# Designing a nanobody against bacterial phosphocarrier protein HPr

Target, HPr: MAERELTISNKLGLHARASAKLVQLASRYKAAVFISARGREVNAKSIMGLMLLAAPKGTPIKLRTDGEDADAALAAAVDLFERKFDEGE

Starting nanobody, numbered sequentially along the chain: QVQLVESGGGLVQPGGSLRLSCVASGFPISTGINNWFRQAPGKEREFVAGVLRDDDLPYYADSVKGRFTVSRDDAKNTVYLQMNSLKPEDTGVYYCKRIDDRTLDVLWGQGTQVTVSS

The two are predicted to dock like this:
Amino acid sequence: MAERELTISNKLGLHARASAKLVQLASRYKAAVFISARGREVNAKSIMGLMLLAAPKGTPIKLRTDGEDADAALAAAVDLFERKFDEGE
Amino acid sequence: QVQLVESGGGLVQPGGSLRLSCVASGFPISTGINNWFRQAPGKEREFVAGVLRDDDLPYYADSVKGRFTVSRDDAKNTVYLQMNSLKPEDTGVYYCKRIDDRTLDVLWGQGTQVTVSS
Repeated sequence: MAERELTISNKLGLHARASAKLVQLASRYKAAVFISARGREVNAKSIMGLMLLAAPKGTPIKLRTDGEDADAALAAAVDLFERKFDEGE
Repeated sequence: QVQLVESGGGLVQPGGSLRLSCVASGFPISTGINNWFRQAPGKEREFVAGVLRDDDLPYYADSVKGRFTVSRDDAKNTVYLQMNSLKPEDTGVYYCKRIDDRTLDVLWGQGTQVTVSS
């Protein structure tokens, strides 16, 4: 089990395209991937879960991974947030 | 000590090509995520291209897709960025960045200047 706290930095936040990228990335790993924001934890492999968070730029979040490749999954998810979902801003 | 050292930058005409290298020391590049970022004067550092740990699956910013290719040579402990069809807006300092899979420690190189101008 691994976890990391960070703040959403892309301009549009966890909108539909960013959420789809997170689902696609997380789904490459065997580990369970969760994201928490504003007192709610959802499955990062579920587009419906992510869209319910609707977390804007500036929202504190926690990523949590559990399973065989949990460390690699966490690193990949942190990287996606830190490169602003490839959105430039 | 651990470090990343970029090389291959220079002055090139629009439409030209450059190949950047990022040589890692003190750790195997296969144990983390390897990204290229760039920074133009007066702008924030922006993501350009990257490659995940044991996957040969690259990721690209929309602005460079189809023109740039990132690759990795684990035997030489080096990450490459092949830049084709260069434009003046590609001008900037190019940095390589590594995220360790296990510790999440971030390492940046010192940067290499790329200038695209006639």

All structures and binding effects here are computational predictions rather than experimental measurements.

## D55->T and I99->L

The first design combined D55->T in the nanobody's CDR2 with I99->L in CDR3, and was predicted to strengthen binding. Position 55 traded a salt bridge with HPr's R28 for packing against it. I99 had rested on the target's helical D79, whereas leucine also reached A75 and V78. This broader nonpolar contact may have helped, though neither replacement was tested alone. The design became the running best.

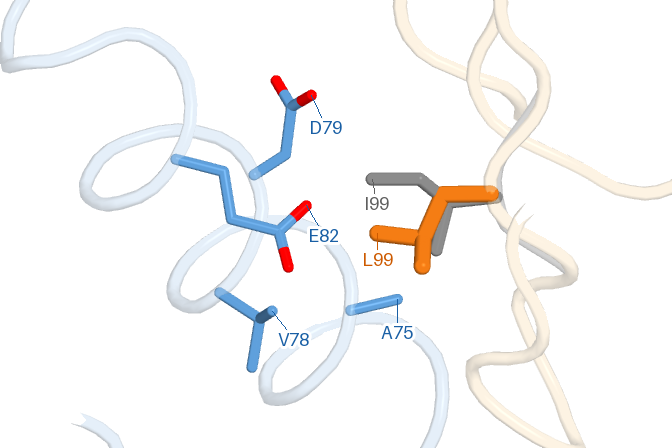
I99->L beside HPr's A75, V78, D79 and E82, with the old side chain gray, the new one orange and target residues blue. Throughout, dashed lines are the polar contacts of just the one model drawn; the description keeps to bonds found in a majority of the models.

## D105->A

With D105->A in CDR3, predicted binding was essentially unchanged. Neither side chain held a steady contact with HPr, and although the nanobody's I33 gained packing against the target's A76, the replacement was not kept.

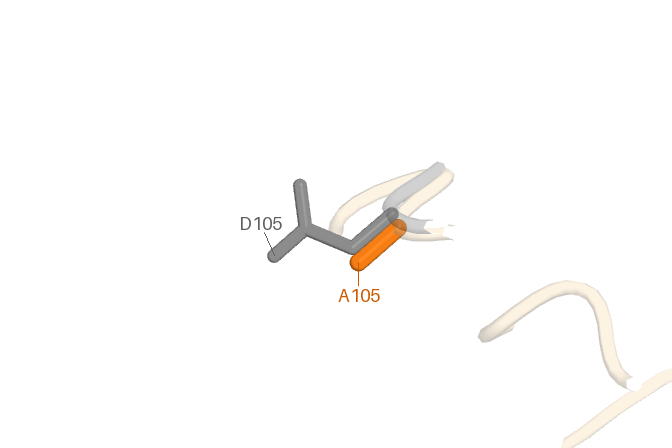
D105->A, with no target residue near enough to draw.

## T55->D and L104->V

Pairing T55->D with L104->V in CDR3 was predicted to weaken binding greatly. Aspartate restored the salt bridge with HPr's R28. L104 had bridged the target's strand residue R4 and helical L74 and A75. The shorter valine kept R4, adding a backbone hydrogen bond, and touched V78, but lost L74 and A75. These new polar bonds apparently could not offset the lost packing.

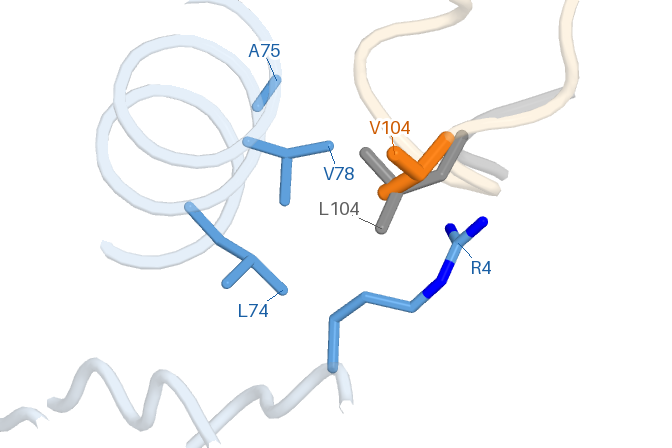
L104->V among HPr's R4, L74, A75 and V78.

## D56->S and D101->Y

D56->S in CDR2 and D101->Y in CDR3 were together predicted to be harmless, but no advance. Position 56 had no lasting target contact either way. D101 had only grazed HPr's D71 and A75, while tyrosine packed against A72. Elsewhere, the nanobody's Y59 lost a hydrogen bond to the target's D79. The running best stood.

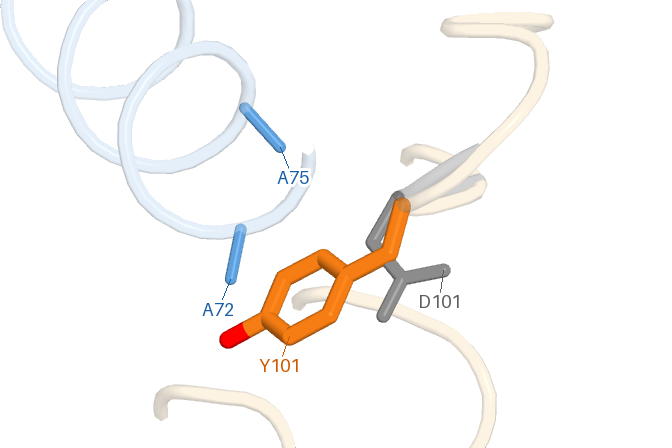
D101->Y near HPr's A72 and A75.

## I33->L, L99->T and D101->Y

A design with I33->L in CDR1, L99->T and D101->Y was far less likely to bind, by the model. Position 33 lost HPr's A75, and the small, polar T99 merely brushed D79. Y101 covered the target's D71, A72 and A75, while the nanobody's F37 gained packing on R83 and its K97 a salt bridge with D79. Thinner packing at 33 and 99 plausibly outweighed these gains.

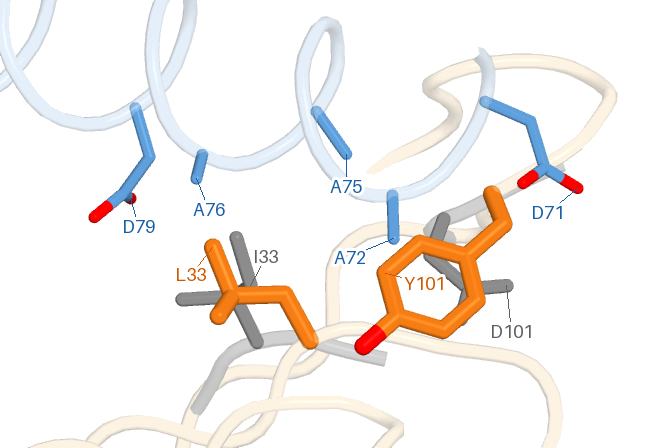
I33->L and D101->Y along HPr's D71, A72, A75, A76 and D79.

## N35->L, R53->P and D54->S

Predicted binding fell sharply with N35->L in CDR1 plus R53->P and D54->S in CDR2. The model could not place this nanobody reliably, so its contacts are unknown. Beforehand, R53 and D54 had made little or no target contact, whereas N35 had hydrogen-bonded to HPr's D79. Leucine's side chain cannot make that bond, though proline might also have distorted CDR2.

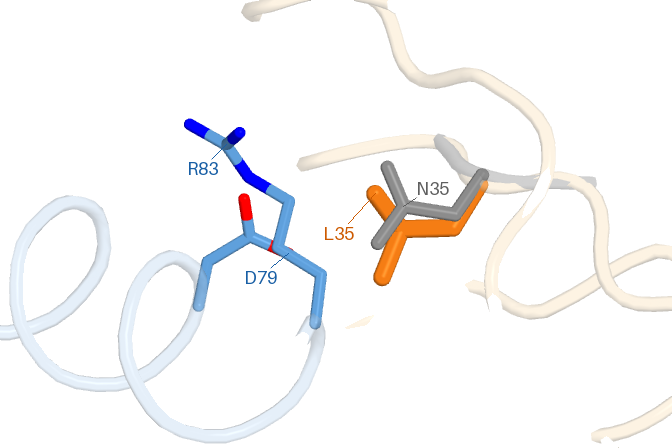
N35->L laid onto the earlier design's pose, near HPr's D79 and R83.

## D101->V

On its own, D101->V was predicted to be helpful. Where aspartate had skimmed HPr's D71 and A75, valine settled against A72 and A75. A compact nonpolar group probably suits these exposed alanines better than an acid near the acidic D71. The nanobody's F37 also gained contact with the target's R83, while its Y59 lost the hydrogen bond to D79. This became the running best.

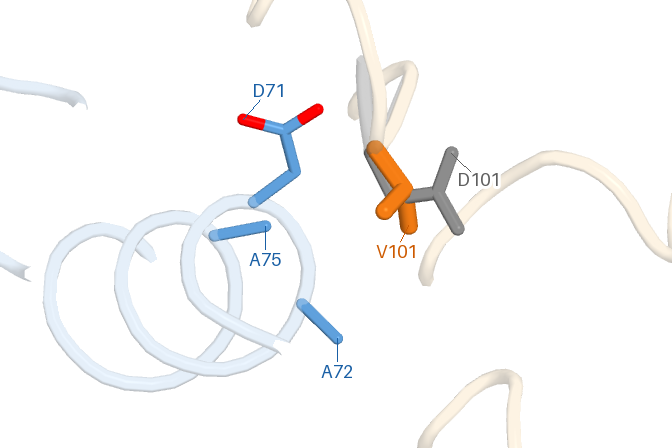
D101->V beside HPr's D71, A72 and A75.

## N35->D and Y59->W

N35->D together with Y59->W in CDR2 was predicted to be very harmful. Tryptophan lay against HPr's R83, as tyrosine had. At position 35, however, a hydrogen bond to the target's D79 gave way to two negative charges close together, making repulsion the likelier explanation.

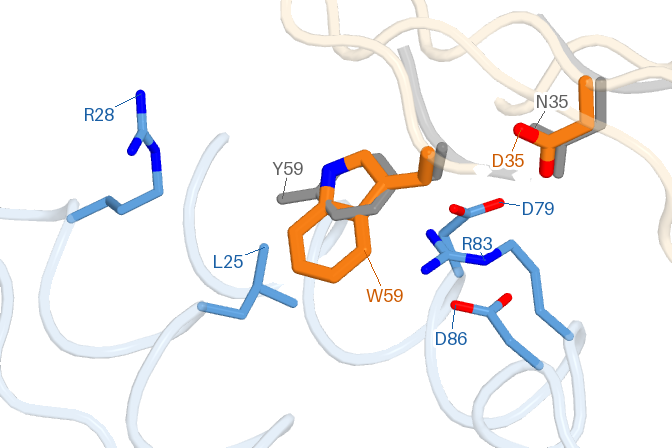
N35->D and Y59->W with HPr's L25, R28, D79, R83 and D86.

## L57->F, V101->D and L104->V

Combining L57->F in CDR2 with V101->D and L104->V greatly reduced predicted binding. Phenylalanine made firmer contact with HPr's R28, but D101 lost A75, and V104 exchanged R4, L74 and A75 for V78 alone. CDR3's looser hold on the helix was probably costly.

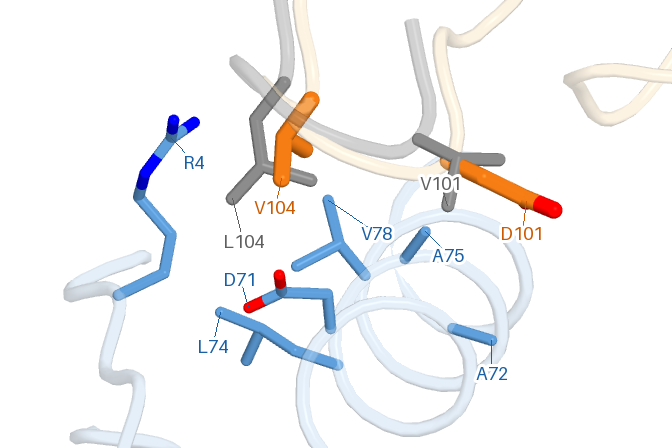
V101->D and L104->V with HPr's R4, D71, A72, L74, A75 and V78.

## T55->I, L57->E and R102->K

T55->I, L57->E and the CDR3 replacement R102->K left predicted binding about level. Positions 55 and 57 had only brushed HPr's R28 in the running best; now I55 packed against it and E57 formed a salt bridge. K102 grazed the target's D71, and the nanobody's F37 lost contact with R83. None of the replacements was kept.

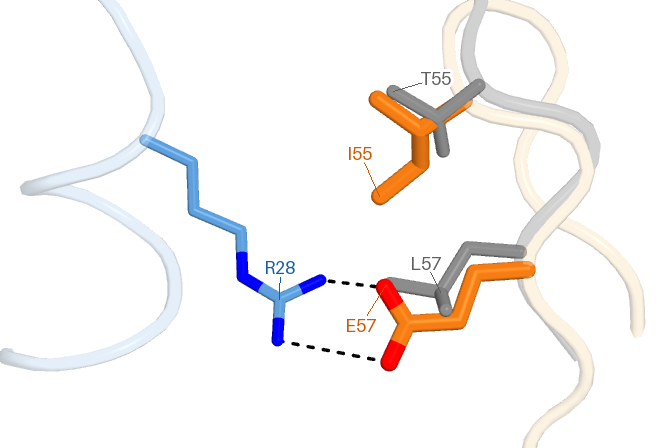
T55->I and L57->E around HPr's R28.

## L52->N, T55->I and V106->R

With L52->N in CDR2, T55->I and V106->R in CDR3, the design was about as likely to bind, by the model. N52 replaced several faint contacts with a hydrogen bond to HPr's loop residue Y29, and I55 rested on L25 and R28. R106 formed a salt bridge with the target's E82 but approached the positive R4, and the nanobody's F37 again lost R83. Gains and losses may have cancelled, and the running best stayed.

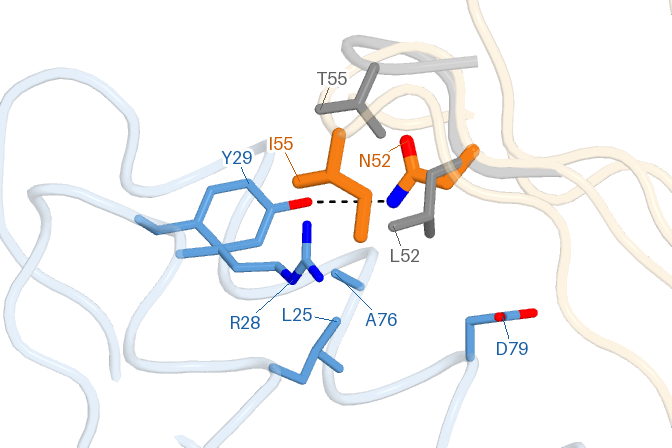
L52->N and T55->I near HPr's L25, R28, Y29, A76 and D79.

## I33->V and D54->A

I33->V with D54->A was predicted to weaken binding. Position 54 touched HPr only lightly before and after. Valine, one carbon smaller than isoleucine, kept the target's D79 but lost A75, suggesting that position 33 needed the extra reach.

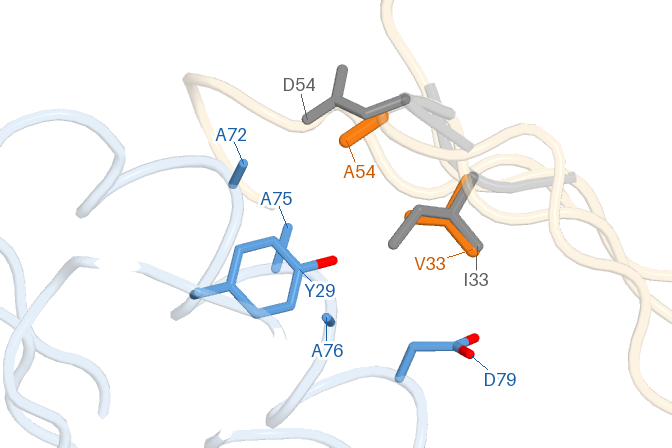
I33->V and D54->A with HPr's Y29, A72, A75, A76 and D79.

## L57->E

L57->E alone made no appreciable difference to predicted binding and was not kept. A glancing contact with HPr's R28 became a salt bridge. Such a pair may gain little on a protein surface, where water competes for both charges.

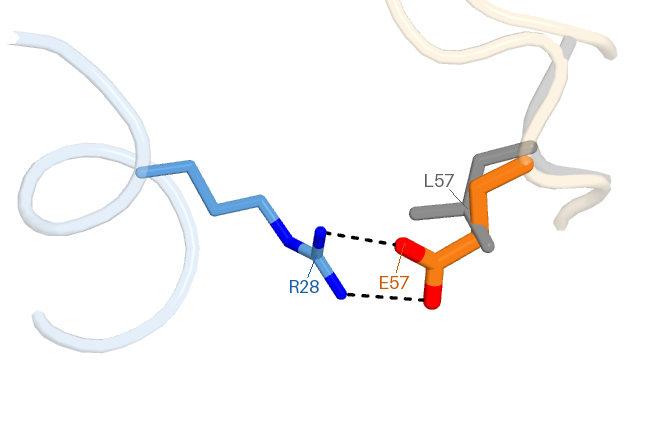
L57->E beside HPr's R28.

## V101->P

Predicted binding was reduced by V101->P. Valine's packing against HPr's A72 and A75 dwindled to light touches on D71 and A75. Proline is also nonpolar, but its ring folds back onto the backbone and may have held the loop less favorably.

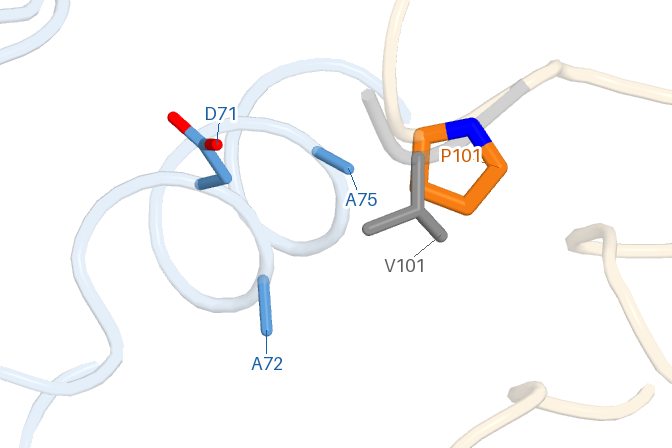
V101->P near HPr's D71, A72 and A75.

## L52->N, T55->I and L57->E

Together, L52->N, T55->I and L57->E were predicted to strengthen binding. N52 hydrogen-bonded to HPr's Y29 and I55 packed against R28, whose long side chain offers nonpolar surface. E57 had no steady target contact. Each replacement had appeared in designs with no predicted gain, so the credit went to the combination, which became the running best.

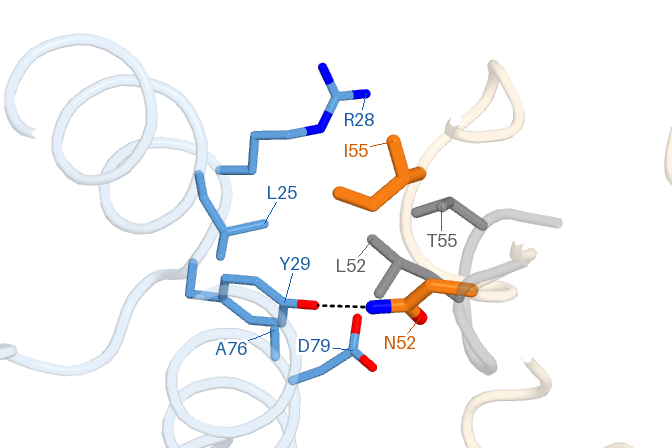
L52->N and T55->I with HPr's L25, R28, Y29, A76 and D79.

## N35->I, I55->V and L99->E

The model rated a design with N35->I, I55->V and L99->E much less likely to bind, and found no dependable pose for it. Isoleucine could not supply N35's hydrogen bond to HPr's D79, and valine shortened the side chain that had met R28. Glutamate put an acid where leucine had covered A75, V78 and the acidic D79. Any of these could have contributed.

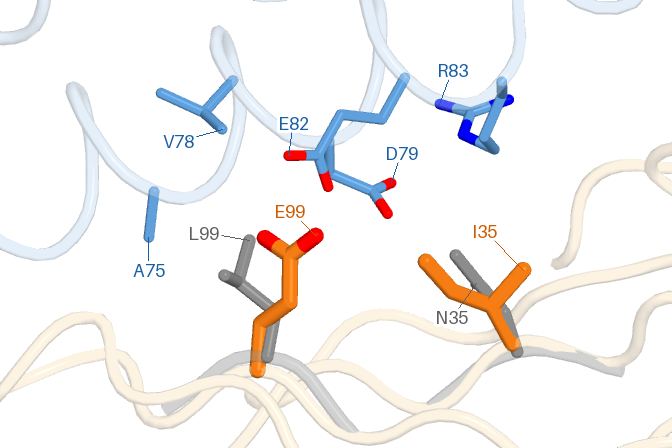
N35->I and L99->E laid onto the earlier design's pose, near HPr's A75, V78, D79, E82 and R83.

## I55->D, E57->F and V101->Y

I55->D, E57->F and V101->Y were jointly predicted to be harmful. F57 gained packing against HPr's R28, but D55 only skimmed R28 and Y29, and Y101 kept A75 while losing A72. The nanobody's D54 also lost a hydrogen bond to the target's Y29. Several modest losses may have added up.

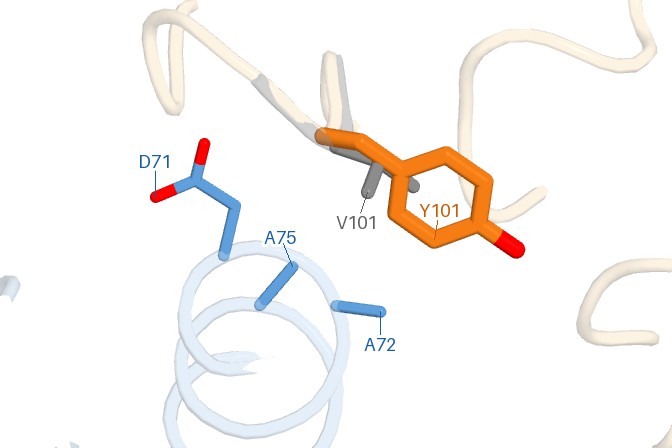
V101->Y beside HPr's D71, A72 and A75.

## I33->Y

The single replacement I33->Y was predicted to weaken binding severely. Tyrosine touched HPr's A75, A76 and D79, just as isoleucine had, and the nanobody's L104 gained a backbone hydrogen bond to R4. However, its L99 lost the target's A75 and its V101 lost A72, suggesting that the bulky ring crowded CDR3 away from the helix.

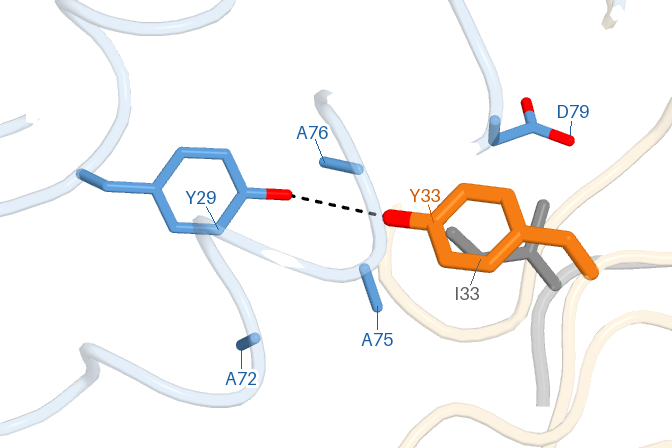
I33->Y among HPr's Y29, A72, A75, A76 and D79.

## K97->R

K97->R in CDR3 was predicted to be harmless but brought no gain. Both bases formed a salt bridge with HPr's E82, though the nanobody's L99 lost contact with V78. Lysine was retained.

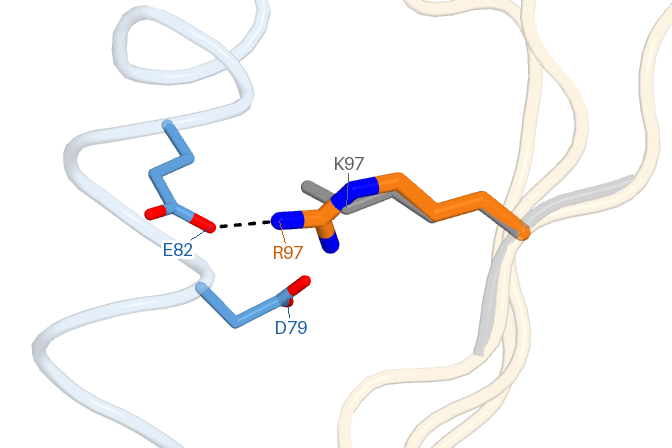
K97->R near HPr's D79 and E82.

## What the predictions favor against HPr

The best design carried L52->N, D55->T followed by T55->I, L57->E, I99->L and D101->V. It had a confidently modelled interface and was predicted to bind far better than the starting nanobody.

Its sequence: QVQLVESGGGLVQPGGSLRLSCVASGFPISTGINNWFRQAPGKEREFVAGVNRDIDEPYYADSVKGRFTVSRDDAKNTVYLQMNSLKPEDTGVYYCKRLDVRTLDVLWGQGTQVTVSS

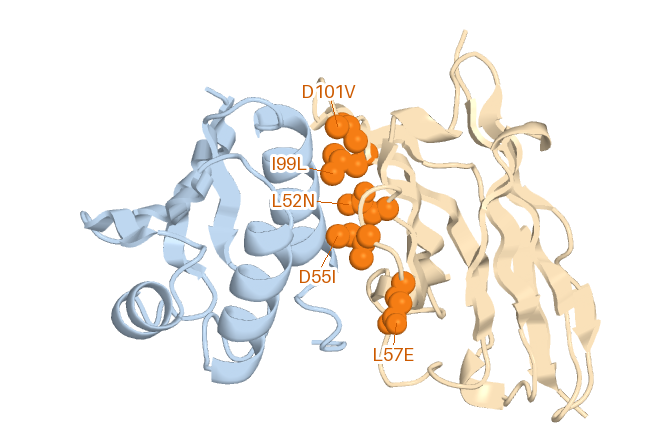
The final complex, with HPr pale blue, the nanobody pale orange and side chains differing from the start as orange spheres.

The predictions favor well-fitted aliphatic side chains over HPr's helix from A72 to D79, supplied by the nanobody's I33, L99, V101 and L104. Polar partners complete the site: a neutral hydrogen-bond donor at 35 for the target's D79, and lysine or arginine at 97 for its E82. In CDR2, N52 and D54 hydrogen-bond to HPr's Y29, while I55 packs against R28. The nanobody's aromatic F47 and Y59 cover the target's R83, and its E44 pairs with K84, although their individual contributions were not isolated.

The clearest things to avoid, by the model, are tyrosine at nanobody position 33 and aspartate or proline at 101. Designs with several replacements also argue against shortening 33 or 104, making 99 polar, or making 35 acidic or nonpolar. Added salt bridges to HPr's R28 brought no predicted gain, so close packing on the helix appears the better priority.